# Tuning a minibinder against a DUF2642 protein

A phenylalanine in a loop of the target, a DUF2642 domain-containing protein from Bacillaceae, gathered side chains from several strands of an 89-residue minibinder around its ring.

Target sequence: MHLLKKVQRRGKMVRVWYALKNLFLLFWFPRCWKKARAKRELLRGLIGKQIELSTPFGFLAGELVVVGKDYIELLDEMGADVFVRIAKIETIRSLS

Starting binder: EEEFSFTVDAPDGDARRLGFAIEDRLKRRYGDDFEGGPVYYIIKSDTIYFYFAARGASPDRYVVLRVEARRLSDTRFRARVIQETEPKQ

The predicted pose of the binder on its target:
Amino acid sequence: MHLLKKVQRRGKMVRVWYALKNLFLLFWFPRCWKKARAKRELLRGLIGKQIELSTPFGFLAGELVVVGKDYIELLDEMGADVFVRIAKIETIRSLS
Amino acid sequence: EEEFSFTVDAPDGDARRLGFAIEDRLKRRYGDDFEGGPVYYIIKSDTIYFYFAARGASPDRYVVLRVEARRLSDTRFRARVIQETEPKQ
């Protein structure tokens, strides 16, 4: 702490601190993004297929039509539009 | 099984924004035990069915909040919370 105050060019120490902070954020955020990104990419590969999902409230089934940022859209056998929050999907199974 | 109703507005009648408005109202009623956003929702004609989760009276229990949002106008809905179910124990 006091060693940082002894630097004649205070601006350099502030820039070093911001760089270290950004490295921690890059380390932490890429792991979170990779997991969420992987789930969305798996779902995108299933567009057009009949799938079964599990959620905390049970199973949902239908044709995967859209993969959005936060939700997917299923079309069930009755033709209803079902929107499921990606974060709440526990398991995914192709019904082919 | 507790039932209550309220009126809610959503800009342009959008189902996703309606879900956020309902979430805000339910969060005030159920406090910190309420999880954000619906688990899923279904659009059927003039009615949108939302399924929310909240923790029950004990910290290891869920209640299922079924919300039937019936359209009254282009931007206004009547939301009816019609069922609580505890699917896990």

All structures and outcomes here were computed, and none was checked by experiment.

That phenylalanine, target F57, lay against binder V39, Y40, Y51, A53 and V64. Beside it, the binder's second strand paired with the target through backbone hydrogen bonds, joining binder V39, Y41 and I43 to target R85, F83 and D81. Binder R16 and E35 formed salt bridges with target D70 and K88. Each trial changed the best binder so far, called the baseline, and was compared with it.

## The loops flanking the paired strand

With K44→R, the predicted association with the target improved. The lysine had made no steady contact from its loop, whereas arginine rested against target A80, perhaps helped by its longer reach and flat tip. R44 entered the baseline.

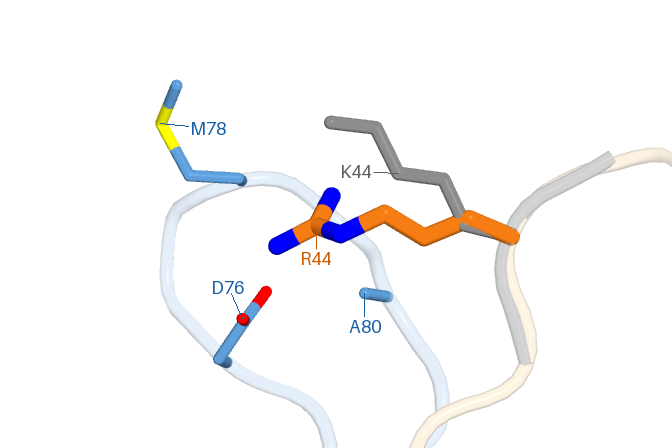
K44→R near target D76, M78 and A80, with the old binder overlaid on the new pose, the old side chain gray, the new one orange and target residues blue. Dashes in these pictures mark polar contacts in a single prediction; the discussion ignores those that don't recur across predictions.

P38→D probably left the binder holding the target far less tightly. The backbone of this loop proline had hydrogen-bonded to target Y71 and R85, but the variant could not be placed reliably. Proline's rigid ring may have kept that backbone in position, and it was retained.

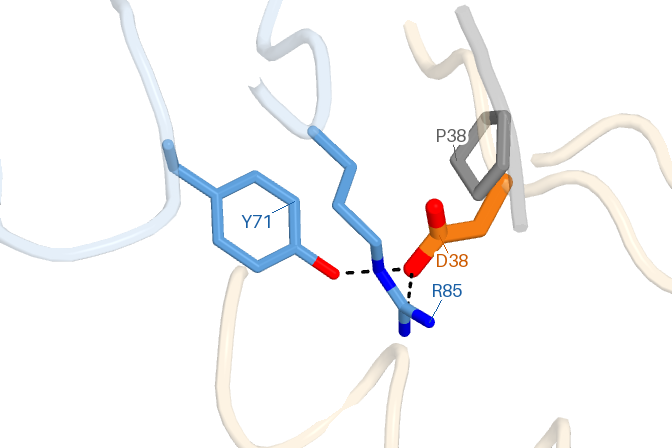
P38→D beside target Y71 and R85.

## The sheet around target F57

Introducing F52→E sharply lowered predicted binding. Binder F52, in the third strand, had only grazed target F57, yet the variant had no dependable pose. So small a contact hardly explained the loss; a charge here may have disturbed the binder's own fold.

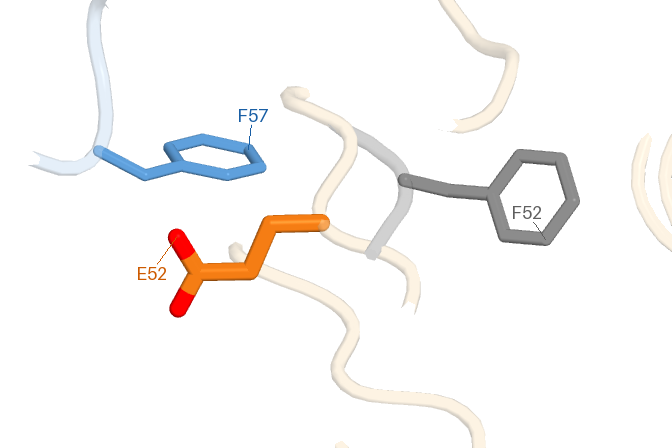
F52→E near target F57, with the variant overlaid on the earlier pose.

When Y40→F was made, modelled recognition of the target deteriorated. Both rings sat against target F57, L60 and V84 from the paired strand, although the pose shifted. The missing hydroxyl apparently mattered, though no target contact showed why.

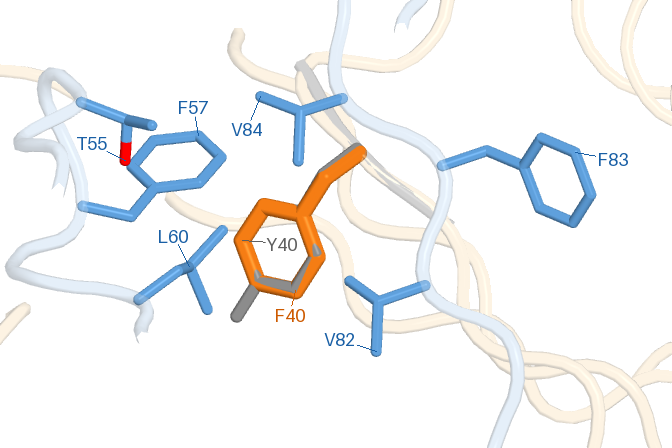
Y40→F among target F57, L60 and V84.

With I48→V, computed association improved, and the change was kept. Neither side chain at this third-strand position steadily touched the target. The pose moved, so the smaller valine may have acted indirectly through the binder's packing.

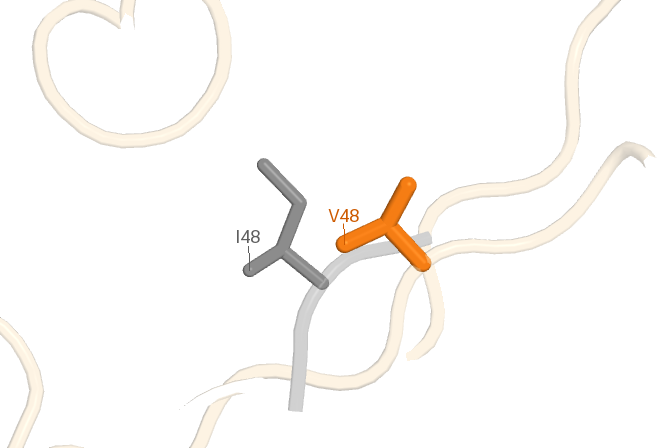
I48→V, with no target residue near enough to draw.

Tried again on this baseline, Y40→F was predicted to loosen binding. Contacts with target F57, L60 and V84 again survived, this time without a shift in pose, which strengthened the case for the hydroxyl itself. Y40 stayed.

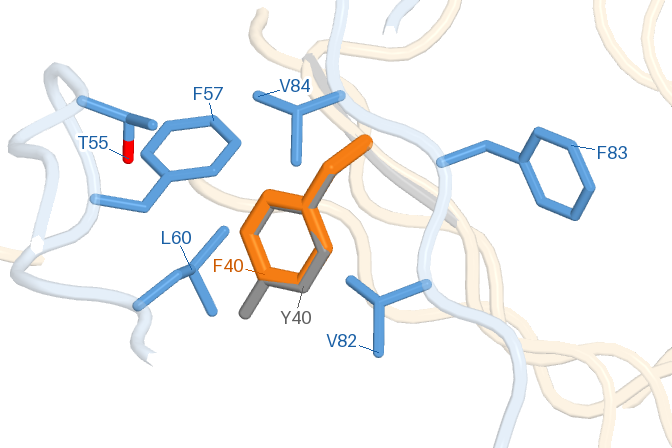
Y40→F in the V48 binder, beside target F57, L60 and V84.

## The approach to target R85 and K88, and the outer loop

Introducing E35→L greatly reduced expected binding. The loop glutamate had formed a salt bridge with target K88, while leucine found no steady partner. The pose also shifted and binder P38 lost its hydrogen bond to target Y71, so the cost may have extended beyond the charge pair.

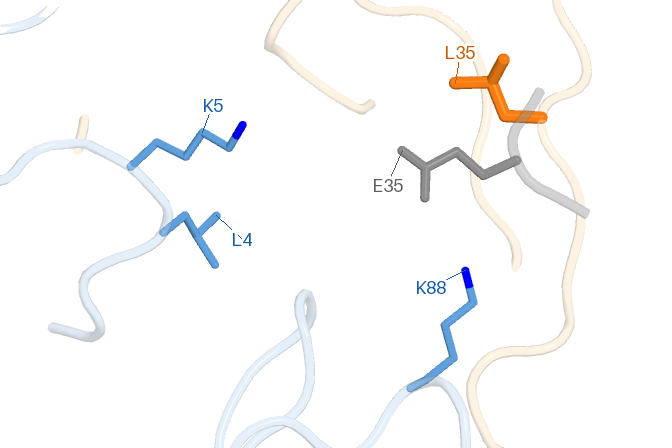
E35→L near target L4, K5 and K88.

Once G56→P was made, predicted recognition declined. This binder loop position had no steady target contact before or after. Glycine permits backbone angles that other residues resist, so proline possibly strained the loop.

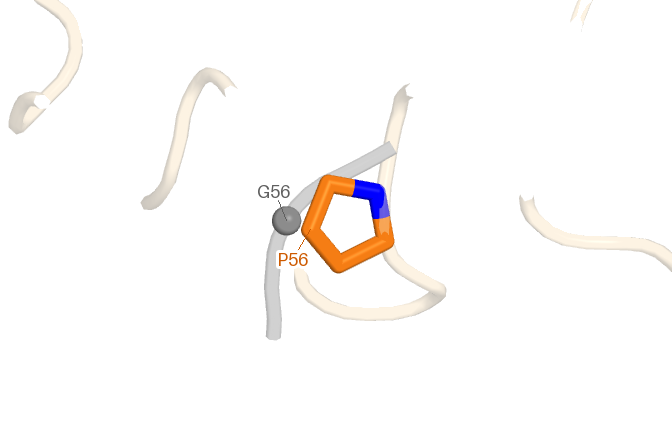
G56→P, with the old binder overlaid on the new pose and no target residue nearby.

With G37→D, modelled association weakened. Glycine had only brushed target R85, whereas aspartate lay against it and formed both a backbone hydrogen bond and a salt bridge. Meanwhile the pose shifted and binder P38 lost its own bond to R85. An attractive new charge pair did not ensure a better interface.

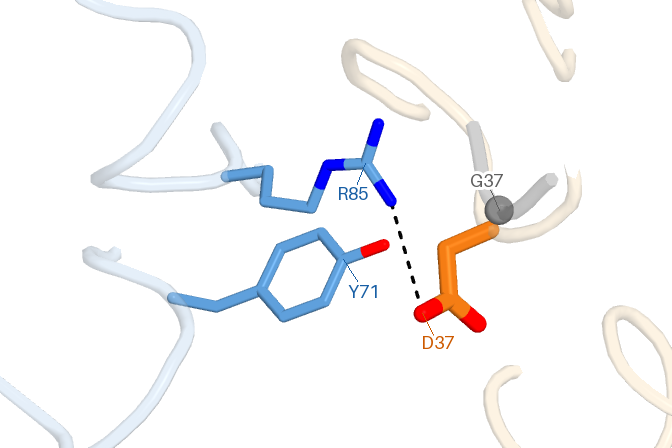
G37→D beside target Y71 and R85.

G56→M was predicted to leave the binder much less tightly bound. The glycine had no steady contact to lose, yet the variant found no convincing placement. As both rigid proline and flexible methionine fared badly, this loop seemed to depend on glycine.

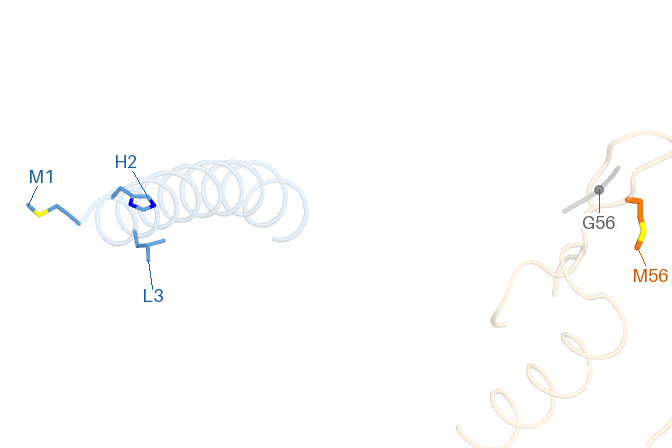
G56→M near target M1, H2 and L3.

Introducing F52→L and R55→M together lowered computed binding steeply. Binder F52 had just skimmed target F57, and loop residue R55 had no steady partner; afterwards the pose was uncertain. Neither change could be blamed alone, and both were discarded.

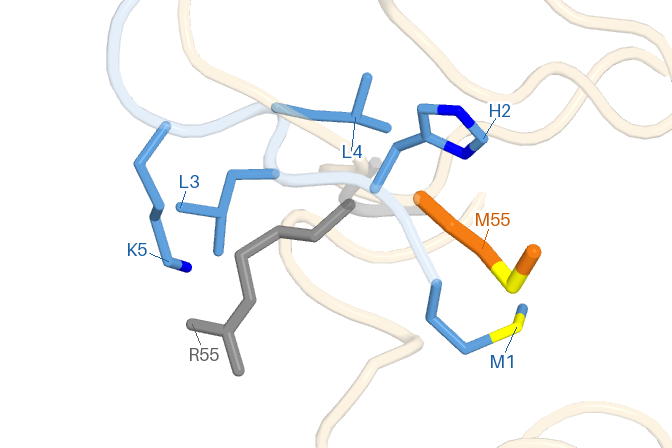
R55→M near target M1 through K5, with the variant overlaid on the earlier pose.

When G37→P was made, predicted recognition improved, and P37 joined the baseline. Like aspartate, proline turned a glancing contact with target R85 into packing and a backbone hydrogen bond. The pose shifted, binder P38 again lost its bond to R85, and binder R44 left target A80. Since both replacements made a similar trade at R85, proline's advantage plausibly came from stiffening the loop without adding charge.

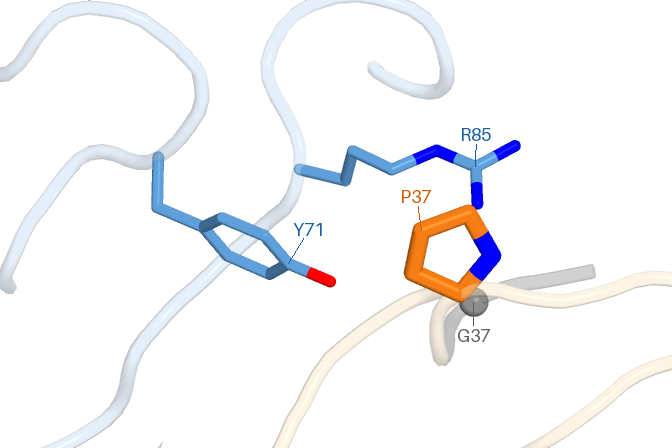
G37→P beside target Y71 and R85.

## Along the paired strand

With Y40→V, computed association deteriorated. Tyrosine had covered target F57, L60 and V84, but valine only grazed L60, V82 and F83, and binder V39 lost contact with target T55. Valine was probably too short to fill this hydrophobic patch.

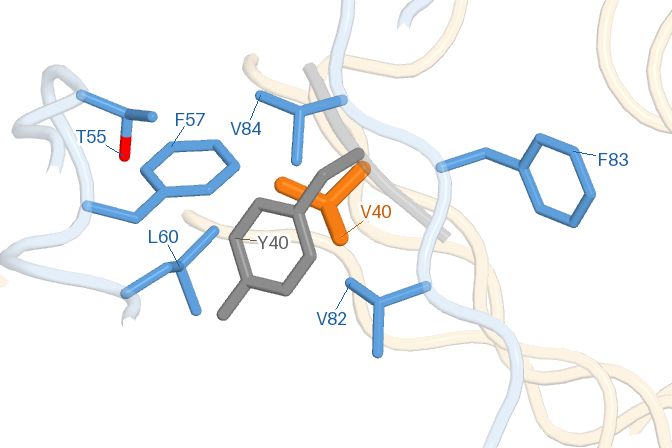
Y40→V among target F57, L60, V82, F83 and V84.

Together, I43→V and A57→P were predicted to tighten binding, and both were carried forward. Valine preserved the backbone bond to target D81 and the packing against F83, while binder loop position 57 still had no steady contact. Binder R44 returned to target A80, giving up a salt bridge it had by then formed with target D76. The two changes' contributions could not be separated.

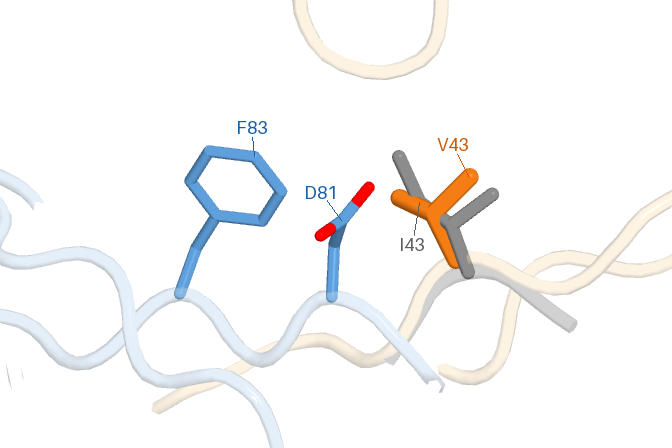
I43→V beside target D81 and F83, with the old binder overlaid on the new pose.

Introducing R44→M lowered expected binding. Methionine still leaned on target A80, but the pose moved, so that contact alone seemed insufficient. Arginine, preferred over both lysine and methionine, may have offered the best mix of reach and charge near acidic target D76.

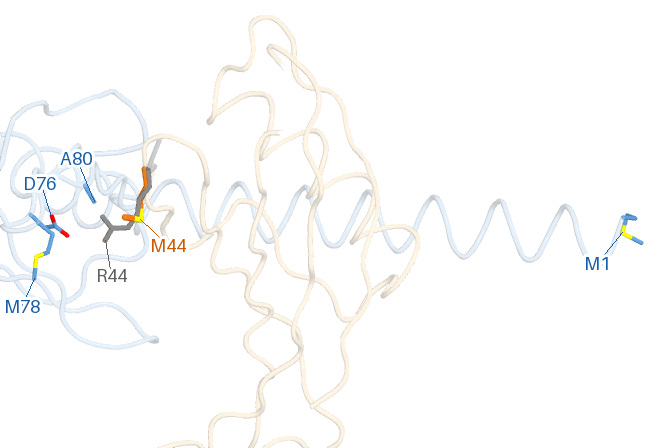
R44→M near target D76, M78 and A80.

## The periphery and the rim of target F57

When D12→N was made, modelled recognition continued about unaltered. Neither residue steadily contacted the target from this loop, consistent with its charge mattering little. The baseline kept D12.

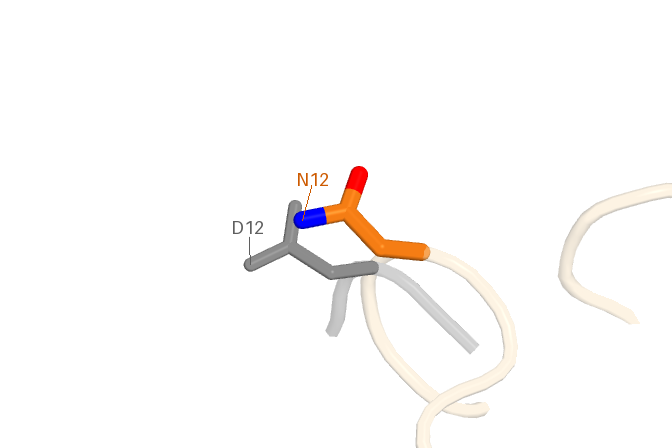
D12→N, with no target residue within drawing range.

With A53→P and Q83→K, predicted association improved, and both entered the baseline. Binder A53 had rested on target F57 from the third strand, whereas proline only brushed it. Binder position 83, in the fifth strand, made no steady contact either way, and binder E35 lost its salt bridge to target K88. These contacts did not explain the gain, and neither change was tested alone.

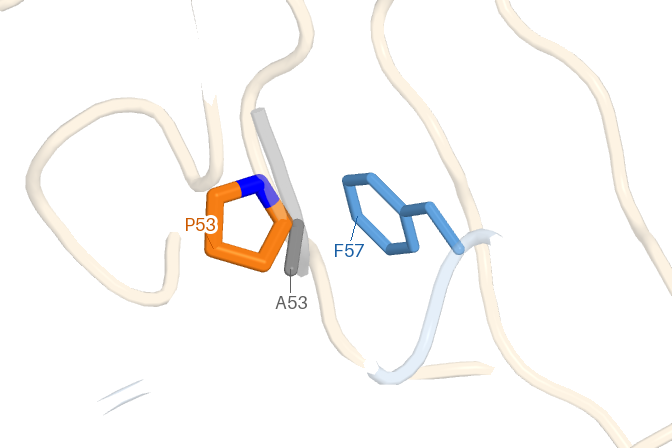
A53→P beside target F57.

## The tyrosines of the paired strand

G36→Y with Y40→M left the binder far less tightly bound in the prediction. Loop position 36 still only skimmed target R85, while methionine kept the contacts with target F57, L60 and V84 and added V82. Binder E35 regained its salt bridge, but binder V39 and Y62 parted from target T55 and F57, respectively. The result fitted a preference for Y40, although losing the glycine could also have contributed.

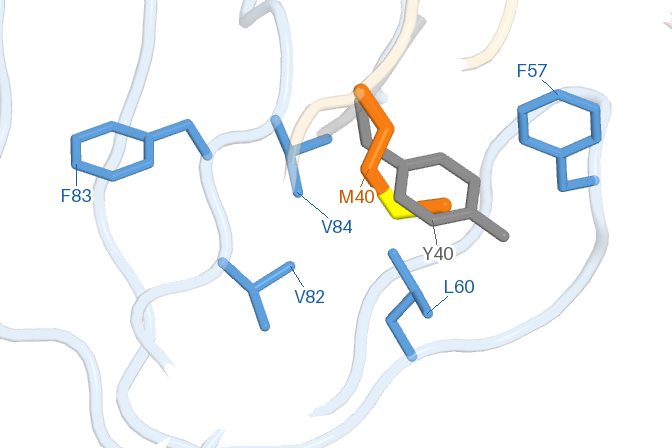
Y40→M among target F57, L60, V82 and V84.

Introducing Y41→E severely reduced predicted binding. The backbone bond to target F83 survived, but the ring's packing against target Y71 and F83 vanished. Binder P37 also lost its bond to target R85, and binder P38 switched from target Y71 to R85. A charged carboxylate was presumably a poor partner for those aromatic rings, and Y41 stayed.

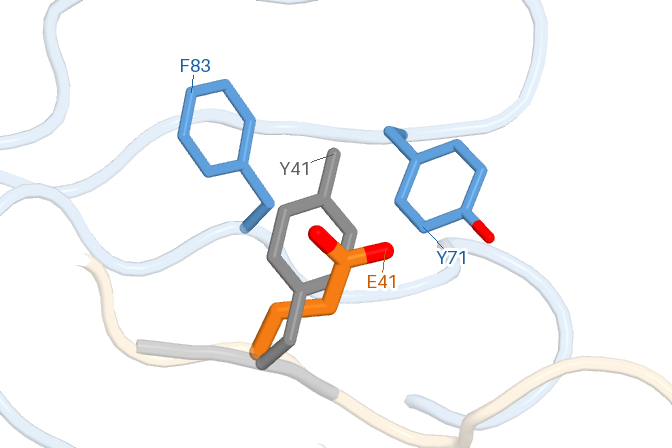
Y41→E beside target Y71 and F83, with the old binder overlaid on the new pose.

## The whole interface

The best design carried G37→P, I43→V, K44→R, I48→V, A53→P, A57→P and Q83→K. Its interface was modelled with confidence, and its predicted binding was far better than that of the starting binder.

Final binder: EEEFSFTVDAPDGDARRLGFAIEDRLKRRYGDDFEGPPVYYIVRSDTVYFYFPARGPSPDRYVVLRVEARRLSDTRFRARVIKETEPKQ

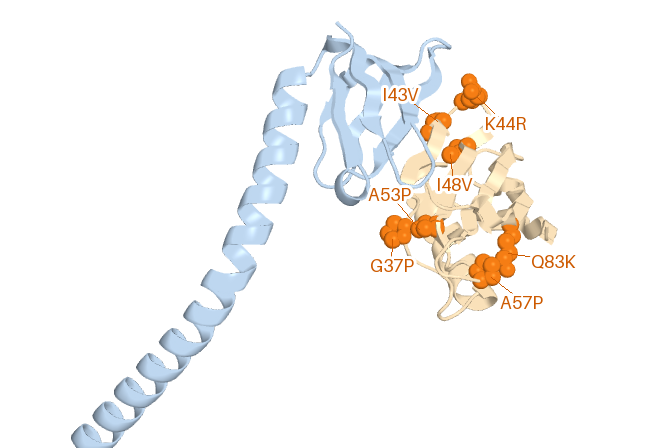
The final complex, with the target pale blue, the binder pale orange and side chains that differ from the start as orange spheres.

The predictions favored a binder strand paired with target D81, F83 and R85, carrying tyrosine at 40 for target F57, L60 and V84, and an aromatic ring at 41 for target Y71 and F83. Branched hydrophobic residues at binder 39, 42 and 43 completed that strand, while binder Y51, Y62 and V64 surrounded target F57. At the strand's ends, the models preferred prolines at 37 and 38 and arginine at 44.

They disfavored replacing either central tyrosine, putting acidic residues at binder 37, 38, 41 or 52, and exchanging E35 for leucine, even though its salt bridge was absent from the final design. They also favored keeping binder F52 and G56, which made little or no target contact but may have maintained the binder's shape.